# Side-chain edits to a minibinder against bacterial ribosomal protein uS9

The binder covered a mostly helical face of uS9, a protein of the bacterial small ribosomal subunit. Hydrophobic side chains line this surface, with loops and charged residues around its rim.

Target sequence: MAKEKKEVKKETYFEGVGRRKTSVARVRICPSKKSEITVNDQPFENYFSTAALRDIILSALKKAQPEKNFKITVKARGGGIFSQAGALRHGLARALIKLDADLRSPLKKAGFLTRDPRMKERRKFGLKKARRAPQWSKR

The starting design was a four-helix minibinder of 70 residues.

Starting sequence: GLIRALSKLFSSSEKEFDKEFKRLVKEFRRVGKKKGKSREADKYIKALEKARSDRKSAIKIASIIVLILL

All structures and binding effects described here were computed, not measured. Each trial was compared with the baseline, the best design up to that point.

## Trial 1: I64S

The binder's I64, on helix 4, sat among target A93, L96, I97, L107 and F112. With serine there, predicted affinity fell sharply. No reliable binding pose emerged, probably because a small hydroxyl side chain leaves this hydrophobic hollow unfilled.

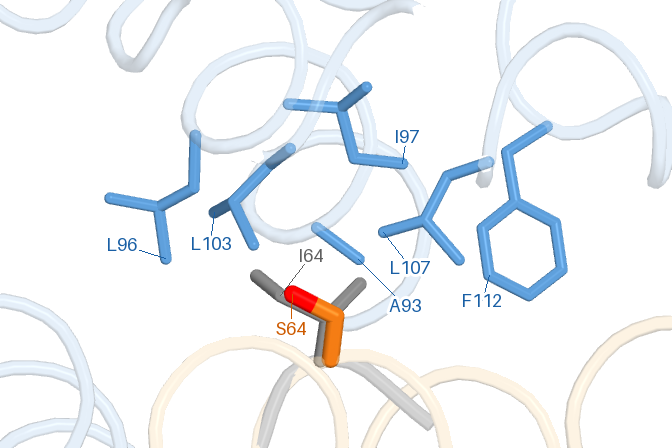
I64S overlaid on the baseline pose, with the old side chain gray, the new one orange, and target A93, L96, I97, L103, L107 and F112 blue. In every panel, a dashed line is a polar contact in that particular model; the discussion ignores those that don't recur across predictions.

## Trial 2: K37L/S63A

On the binder, K37 in helix 3 had no lasting contact, while S63 in helix 4 lay against target A60, K63 and A64. The pair was predicted to be highly advantageous and became the baseline. Alanine kept the serine's neighbours, L37 grazed target R118, and binder I3 reached target S59. A methyl group may suit two target alanines better than a hydroxyl does, and removing a lysine near an arginine may ease repulsion, but neither edit was tested alone.

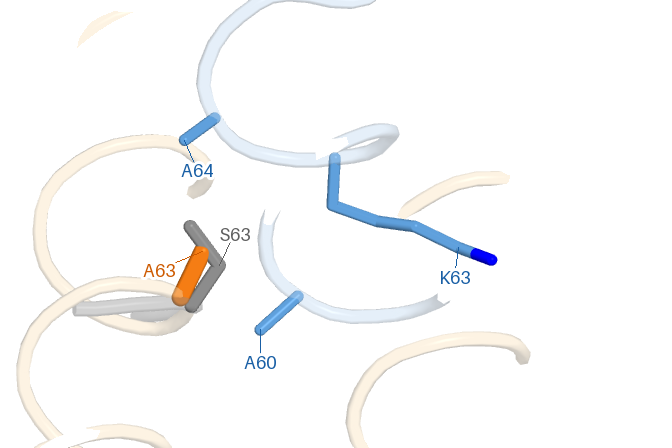
S63A beside target A60, K63 and A64.

## Trial 3: K43R/L70Q

Binder K43, on helix 3, touched target A110; the terminal L70 rested on target I56 and hydrogen-bonded through its backbone to target R89. Predicted affinity fell, and the baseline stood. The binder shifted, with R43 bonding to the A110 backbone and Q70 leaving I56 to lie against R89. Helix 1 also lost contacts with target K63, so the cost may have extended beyond the edited sites.

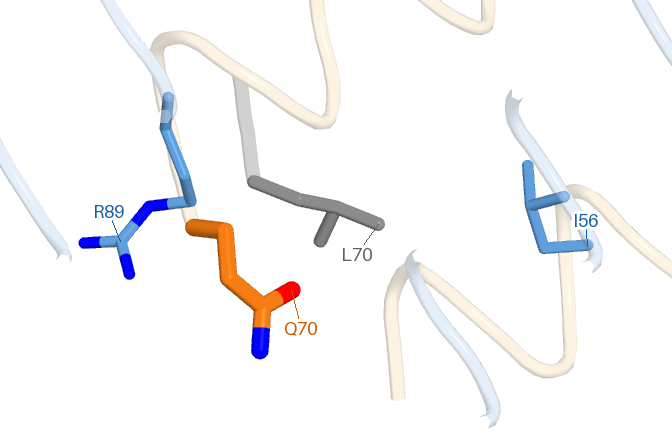
L70Q, from the paired edit, with target I56 and R89.

## Trial 4: L70Q

Here the binder's L70, with its contacts to target I56 and R89, was replaced alone. The edit was predicted to be severely damaging. Glutamine again left I56, and binder L6 and S7 again let go of target K63, suggesting that leucine helps hold the binder in register. Since the previous pair fared less badly, K43R may have softened the loss there.

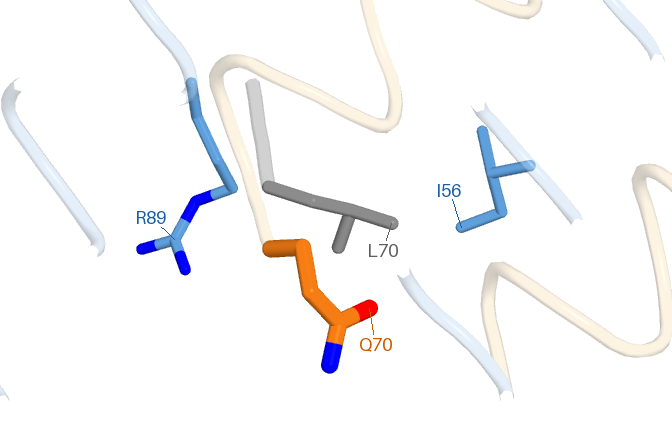
L70Q alone, with target I56 and R89.

## Trial 5: I68L

Near the end of helix 4, binder I68 contacted target H90, A93 and F112, with a backbone hydrogen bond to H90. Predicted affinity rose greatly, and the edit was carried forward. Leucine kept those contacts, while binder A47 and I61 gained F112 and binder I64 gave up target A93, L96 and L107. Leucine branches farther from the backbone and favors helices, which plausibly let the binder settle around F112.

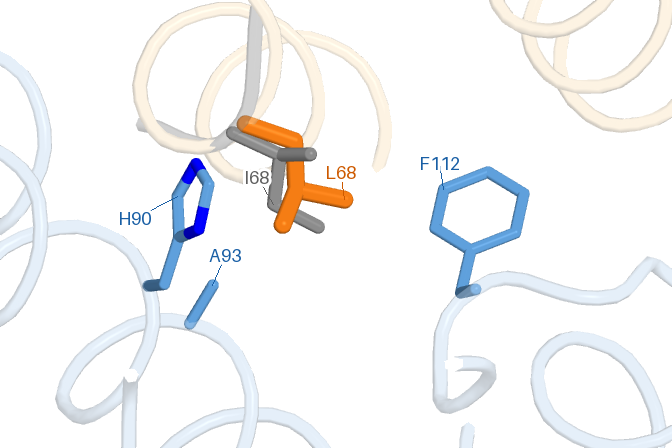
I68L among target H90, A93 and F112.

## Trial 6: K60H/I64F

Binder K60, on helix 4, lay across target A64 and L103 and formed a salt bridge with D100; binder I64 now touched target I97 and F112. This combination brought a steep fall in predicted affinity. The binder could not be placed with confidence. Histidine would probably forfeit the salt bridge and phenylalanine might overfill the hollow, so either could be responsible.

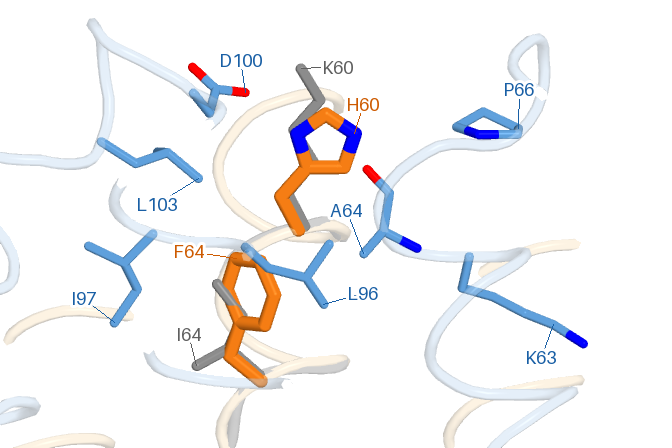
K60H/I64F overlaid on the baseline pose, with target K63, A64, P66, L96, I97, D100 and L103.

## Trial 7: Y44R/L68F

The binder's Y44 and L68 both leaned on target F112, and L68 also met target H90 and A93. Replacing them was predicted to be very damaging. With no dependable pose, the cause remained uncertain, though a charge and a bulkier ring could each disturb the packing around F112.

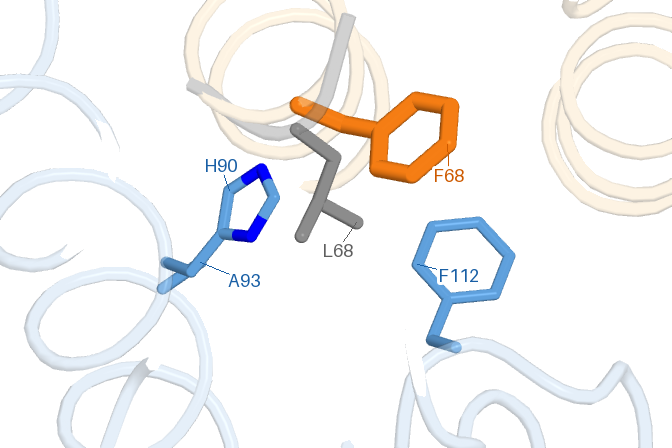
L68F overlaid on the baseline pose, with target H90, A93 and F112.

## Trial 8: I3L/S57K

Binder I3, on helix 1, contacted target I56 and S59, while S57, on helix 4, only brushed target L103. Predicted affinity rose, and both edits joined the baseline. L3 kept I56 but not S59, and K57 lay more fully against L103. The lysine's long aliphatic stem may cover that leucine better than serine could, although the gain could belong to either edit.

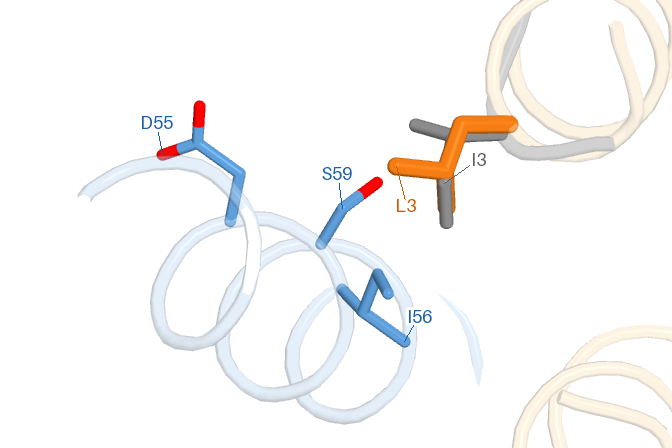
I3L near target D55, I56 and S59.

## Trial 9: L6A/L69D

The binder's L6 rested on target K63, and the backbone of its L69 hydrogen-bonded to target R118. Predicted affinity dropped a long way. D69 formed salt bridges with target R20 and R89, but A6 lost touch with the target and binder S7 lost its hydrogen bond to K63. The new ion pairs apparently could not repay a loosened helix 1, the cost of desolvating aspartate, or both.

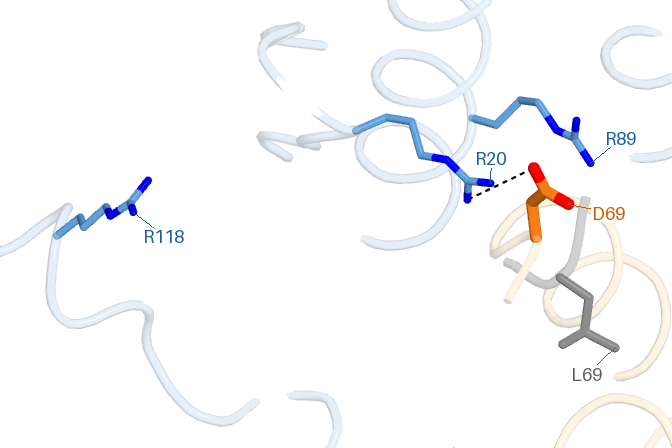
L69D with target R20, R89 and R118.

## Trial 10: I59L

From helix 4, binder I59 pressed against target K63. Its isomer leucine was predicted to be damaging. L59 scarcely reached the lysine, binder F10 lost target P66, and binder A63 lost target A60. Shape seems to have mattered, since the same exchange had helped at position 68.

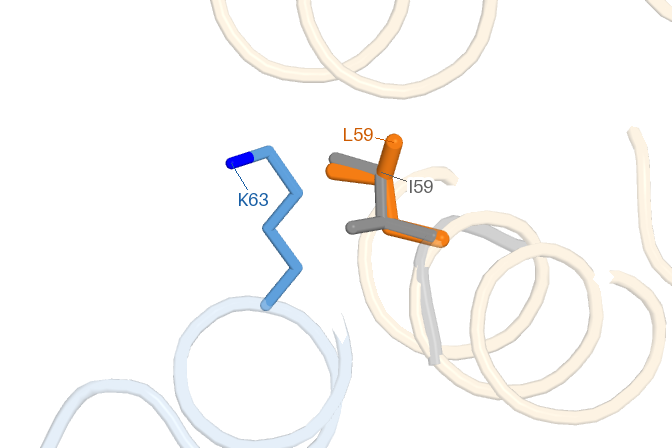
I59L beside target K63.

## Trial 11: K35H

Binder K35, on helix 2, held its positive charge close to that of target R118. With histidine, predicted affinity fell markedly. H35 made no persistent contact, and two hydrogen bonds disappeared, from binder K43 to target T114 and from the binder's L69 backbone to R118. Those losses may have outweighed any relief of repulsion, but the contacts do not show why they occurred.

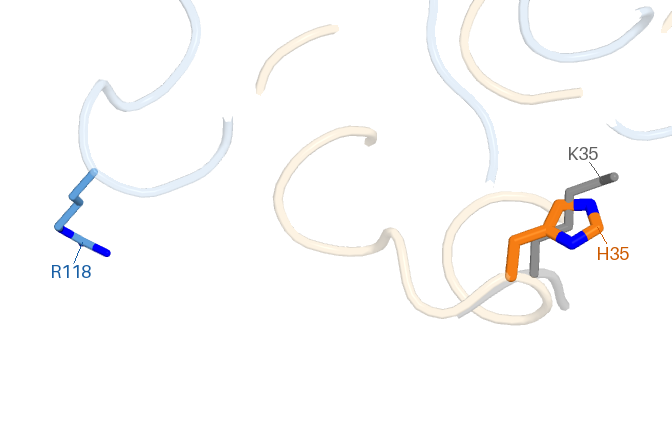
K35H near target R118.

## Trial 12: L6W/L70E

These binder leucines touched target K63 and I56 respectively, and the L70 backbone bonded to target R89. The pair was predicted to be strongly damaging. W6 spread over target S59, A60 and K63, but binder S7 lost its bond to K63; E70 stayed on I56 without the R89 bond. Tryptophan may have crowded its neighbours, and a carboxylate is probably a poor partner for isoleucine.

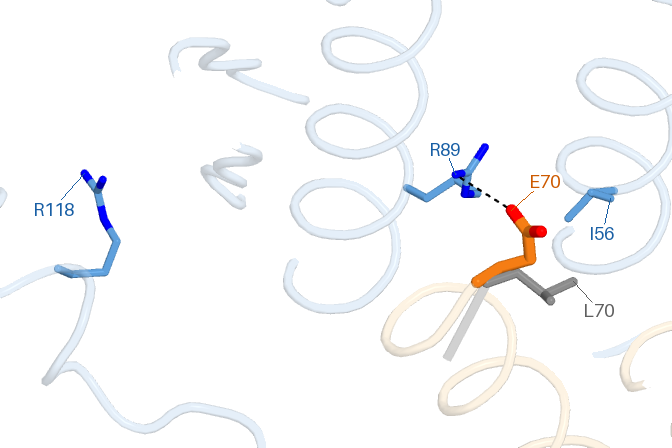
L70E with target I56, R89 and R118.

## Trial 13: S7F/I59A

Both binder residues engaged target K63, S7 by a hydrogen bond and I59 by packing. A large fall in predicted affinity followed. Neither replacement held a contact, and binder L6 also came off K63. Phenylalanine has no hydroxyl and alanine little reach, which likely undid much of the cradle around that lysine.

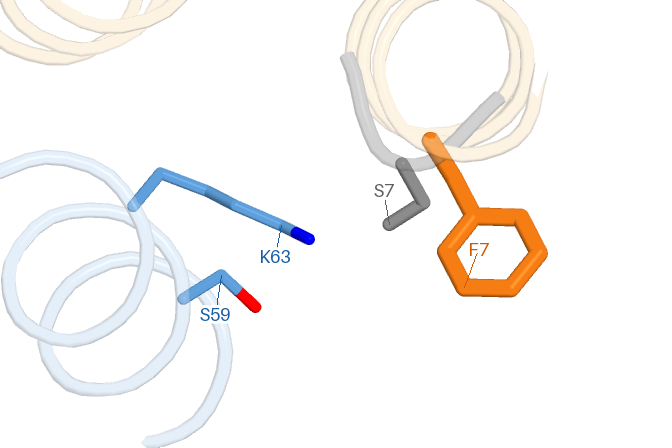
S7F near target S59 and K63.

## Trial 14: A63L/I65W

Binder A63 fitted against target A60, K63 and A64, and binder I65 against target F112. Enlarging both was predicted to be highly damaging. W65 kept F112, but L63 now met target I57, A60 and L96, and the binder moved, taking L6, S7 and F10 off target K63. The added bulk probably could not fit the original arrangement.

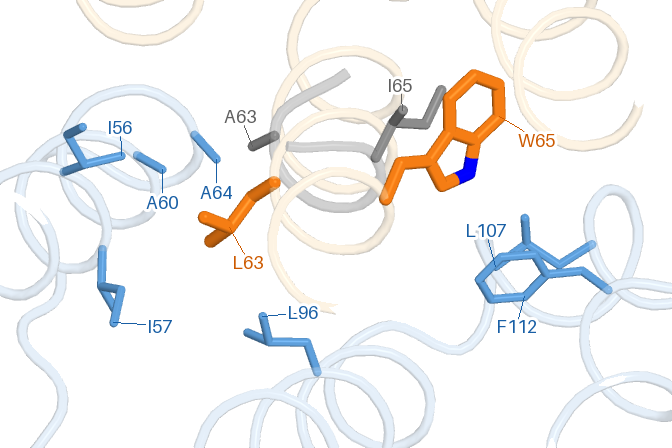
A63L/I65W with target I56, I57, A60, A64, L96, L107 and F112.

## Trial 15: K60Q/A63G

The binder's K60 paired with target D100 while lying on A64 and L103, and the binder's A63 faced target A60, K63 and A64. Predicted affinity fell steeply. Q60 kept the packing and bonded to the target's A64 backbone but lost the salt bridge, while G63 only skimmed target A60. The missing charge, the missing methyl and glycine's flexibility could all have contributed.

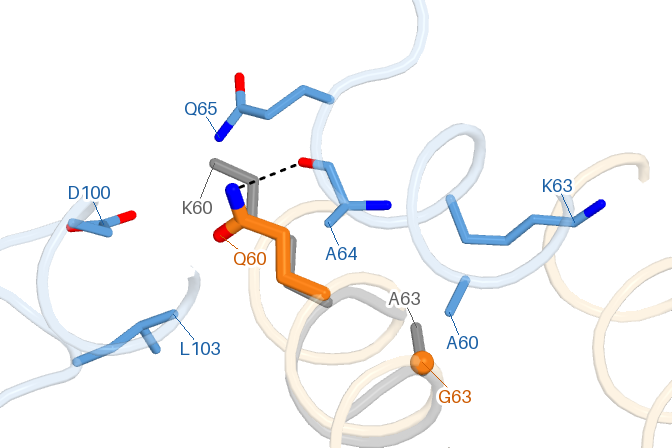
K60Q/A63G with target A60, K63, A64, Q65, D100 and L103.

## Trial 16: K43R/I61M

In this baseline, binder K43 hydrogen-bonded to target T114 and the G111 backbone, and binder I61 touched target L103, L107 and F112. Together the edits lowered predicted affinity. R43 traded both bonds for one to the target's A110 backbone, and M61 lost F112. Either change could explain the result, and any benefit of arginine in trial 3 may have depended on that earlier setting.

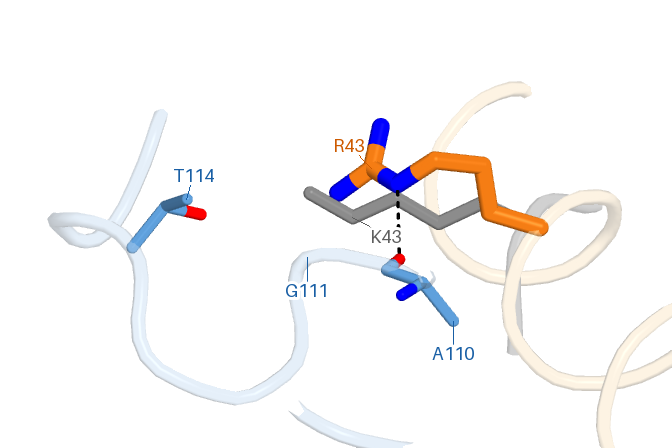
K43R beside target A110, G111 and T114.

## Trial 17: Y44F/L70V

Binder Y44 lay against target F112, and binder L70 against target I56 with a backbone bond to R89. The two edits were predicted to be severely damaging. V70 preserved both interactions, whereas F44 left F112 and only grazed target A110, and binder L37 and E40 lost target P117. That suggests helix 3 was disturbed, though the shorter valine may share the blame.

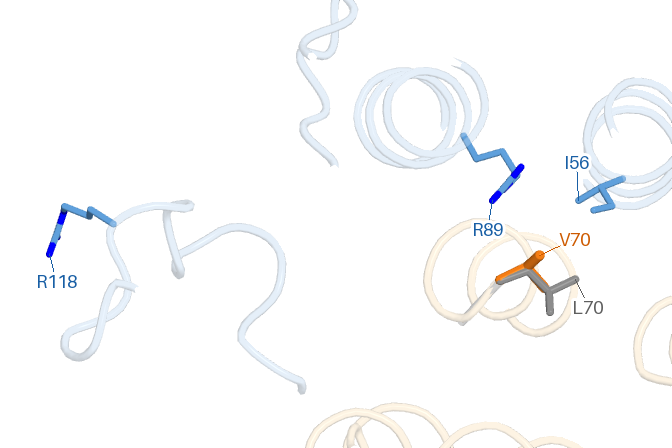
L70V with target I56, R89 and R118.

## The best design and what the target wants

The best design was that of trial 8, carrying I3L/K37L/S57K/S63A/I68L, with predicted affinity far above that of the start.

Final sequence: GLLRALSKLFSSSEKEFDKEFKRLVKEFRRVGKKKGLSREADKYIKALEKARSDRKKAIKIAAIIVLLLL

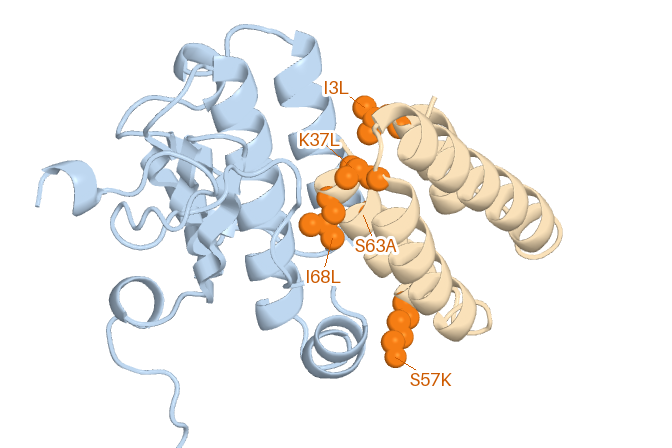
The final complex, with the target pale blue, the binder pale orange and side chains that differ from the start as orange spheres.

The predictions favor a closely fitted aliphatic face on binder helix 4, with I61, I64, I65 and L68 gathered around target F112 and L67 lying against target L92 and A93. Single edits support leucine over isoleucine at 68, isoleucine over serine at 64 and isoleucine over leucine at 59. Paired edits suggest alanine at 63, lysine at 60 to meet target D100, and perhaps lysine at 57 over target L103.

Around that core, they favor binder L6, S7, F10 and I59 cradling target K63, and L3 and L70 covering target I56. Along the target's loop from G111 to R118, the preferred design placed K35, L37, K43 and Y44. They argue against polar replacements at binder positions 64 and 70, extra aromatic bulk on helix 4, and new contacts gained at the expense of those around target K63 and F112.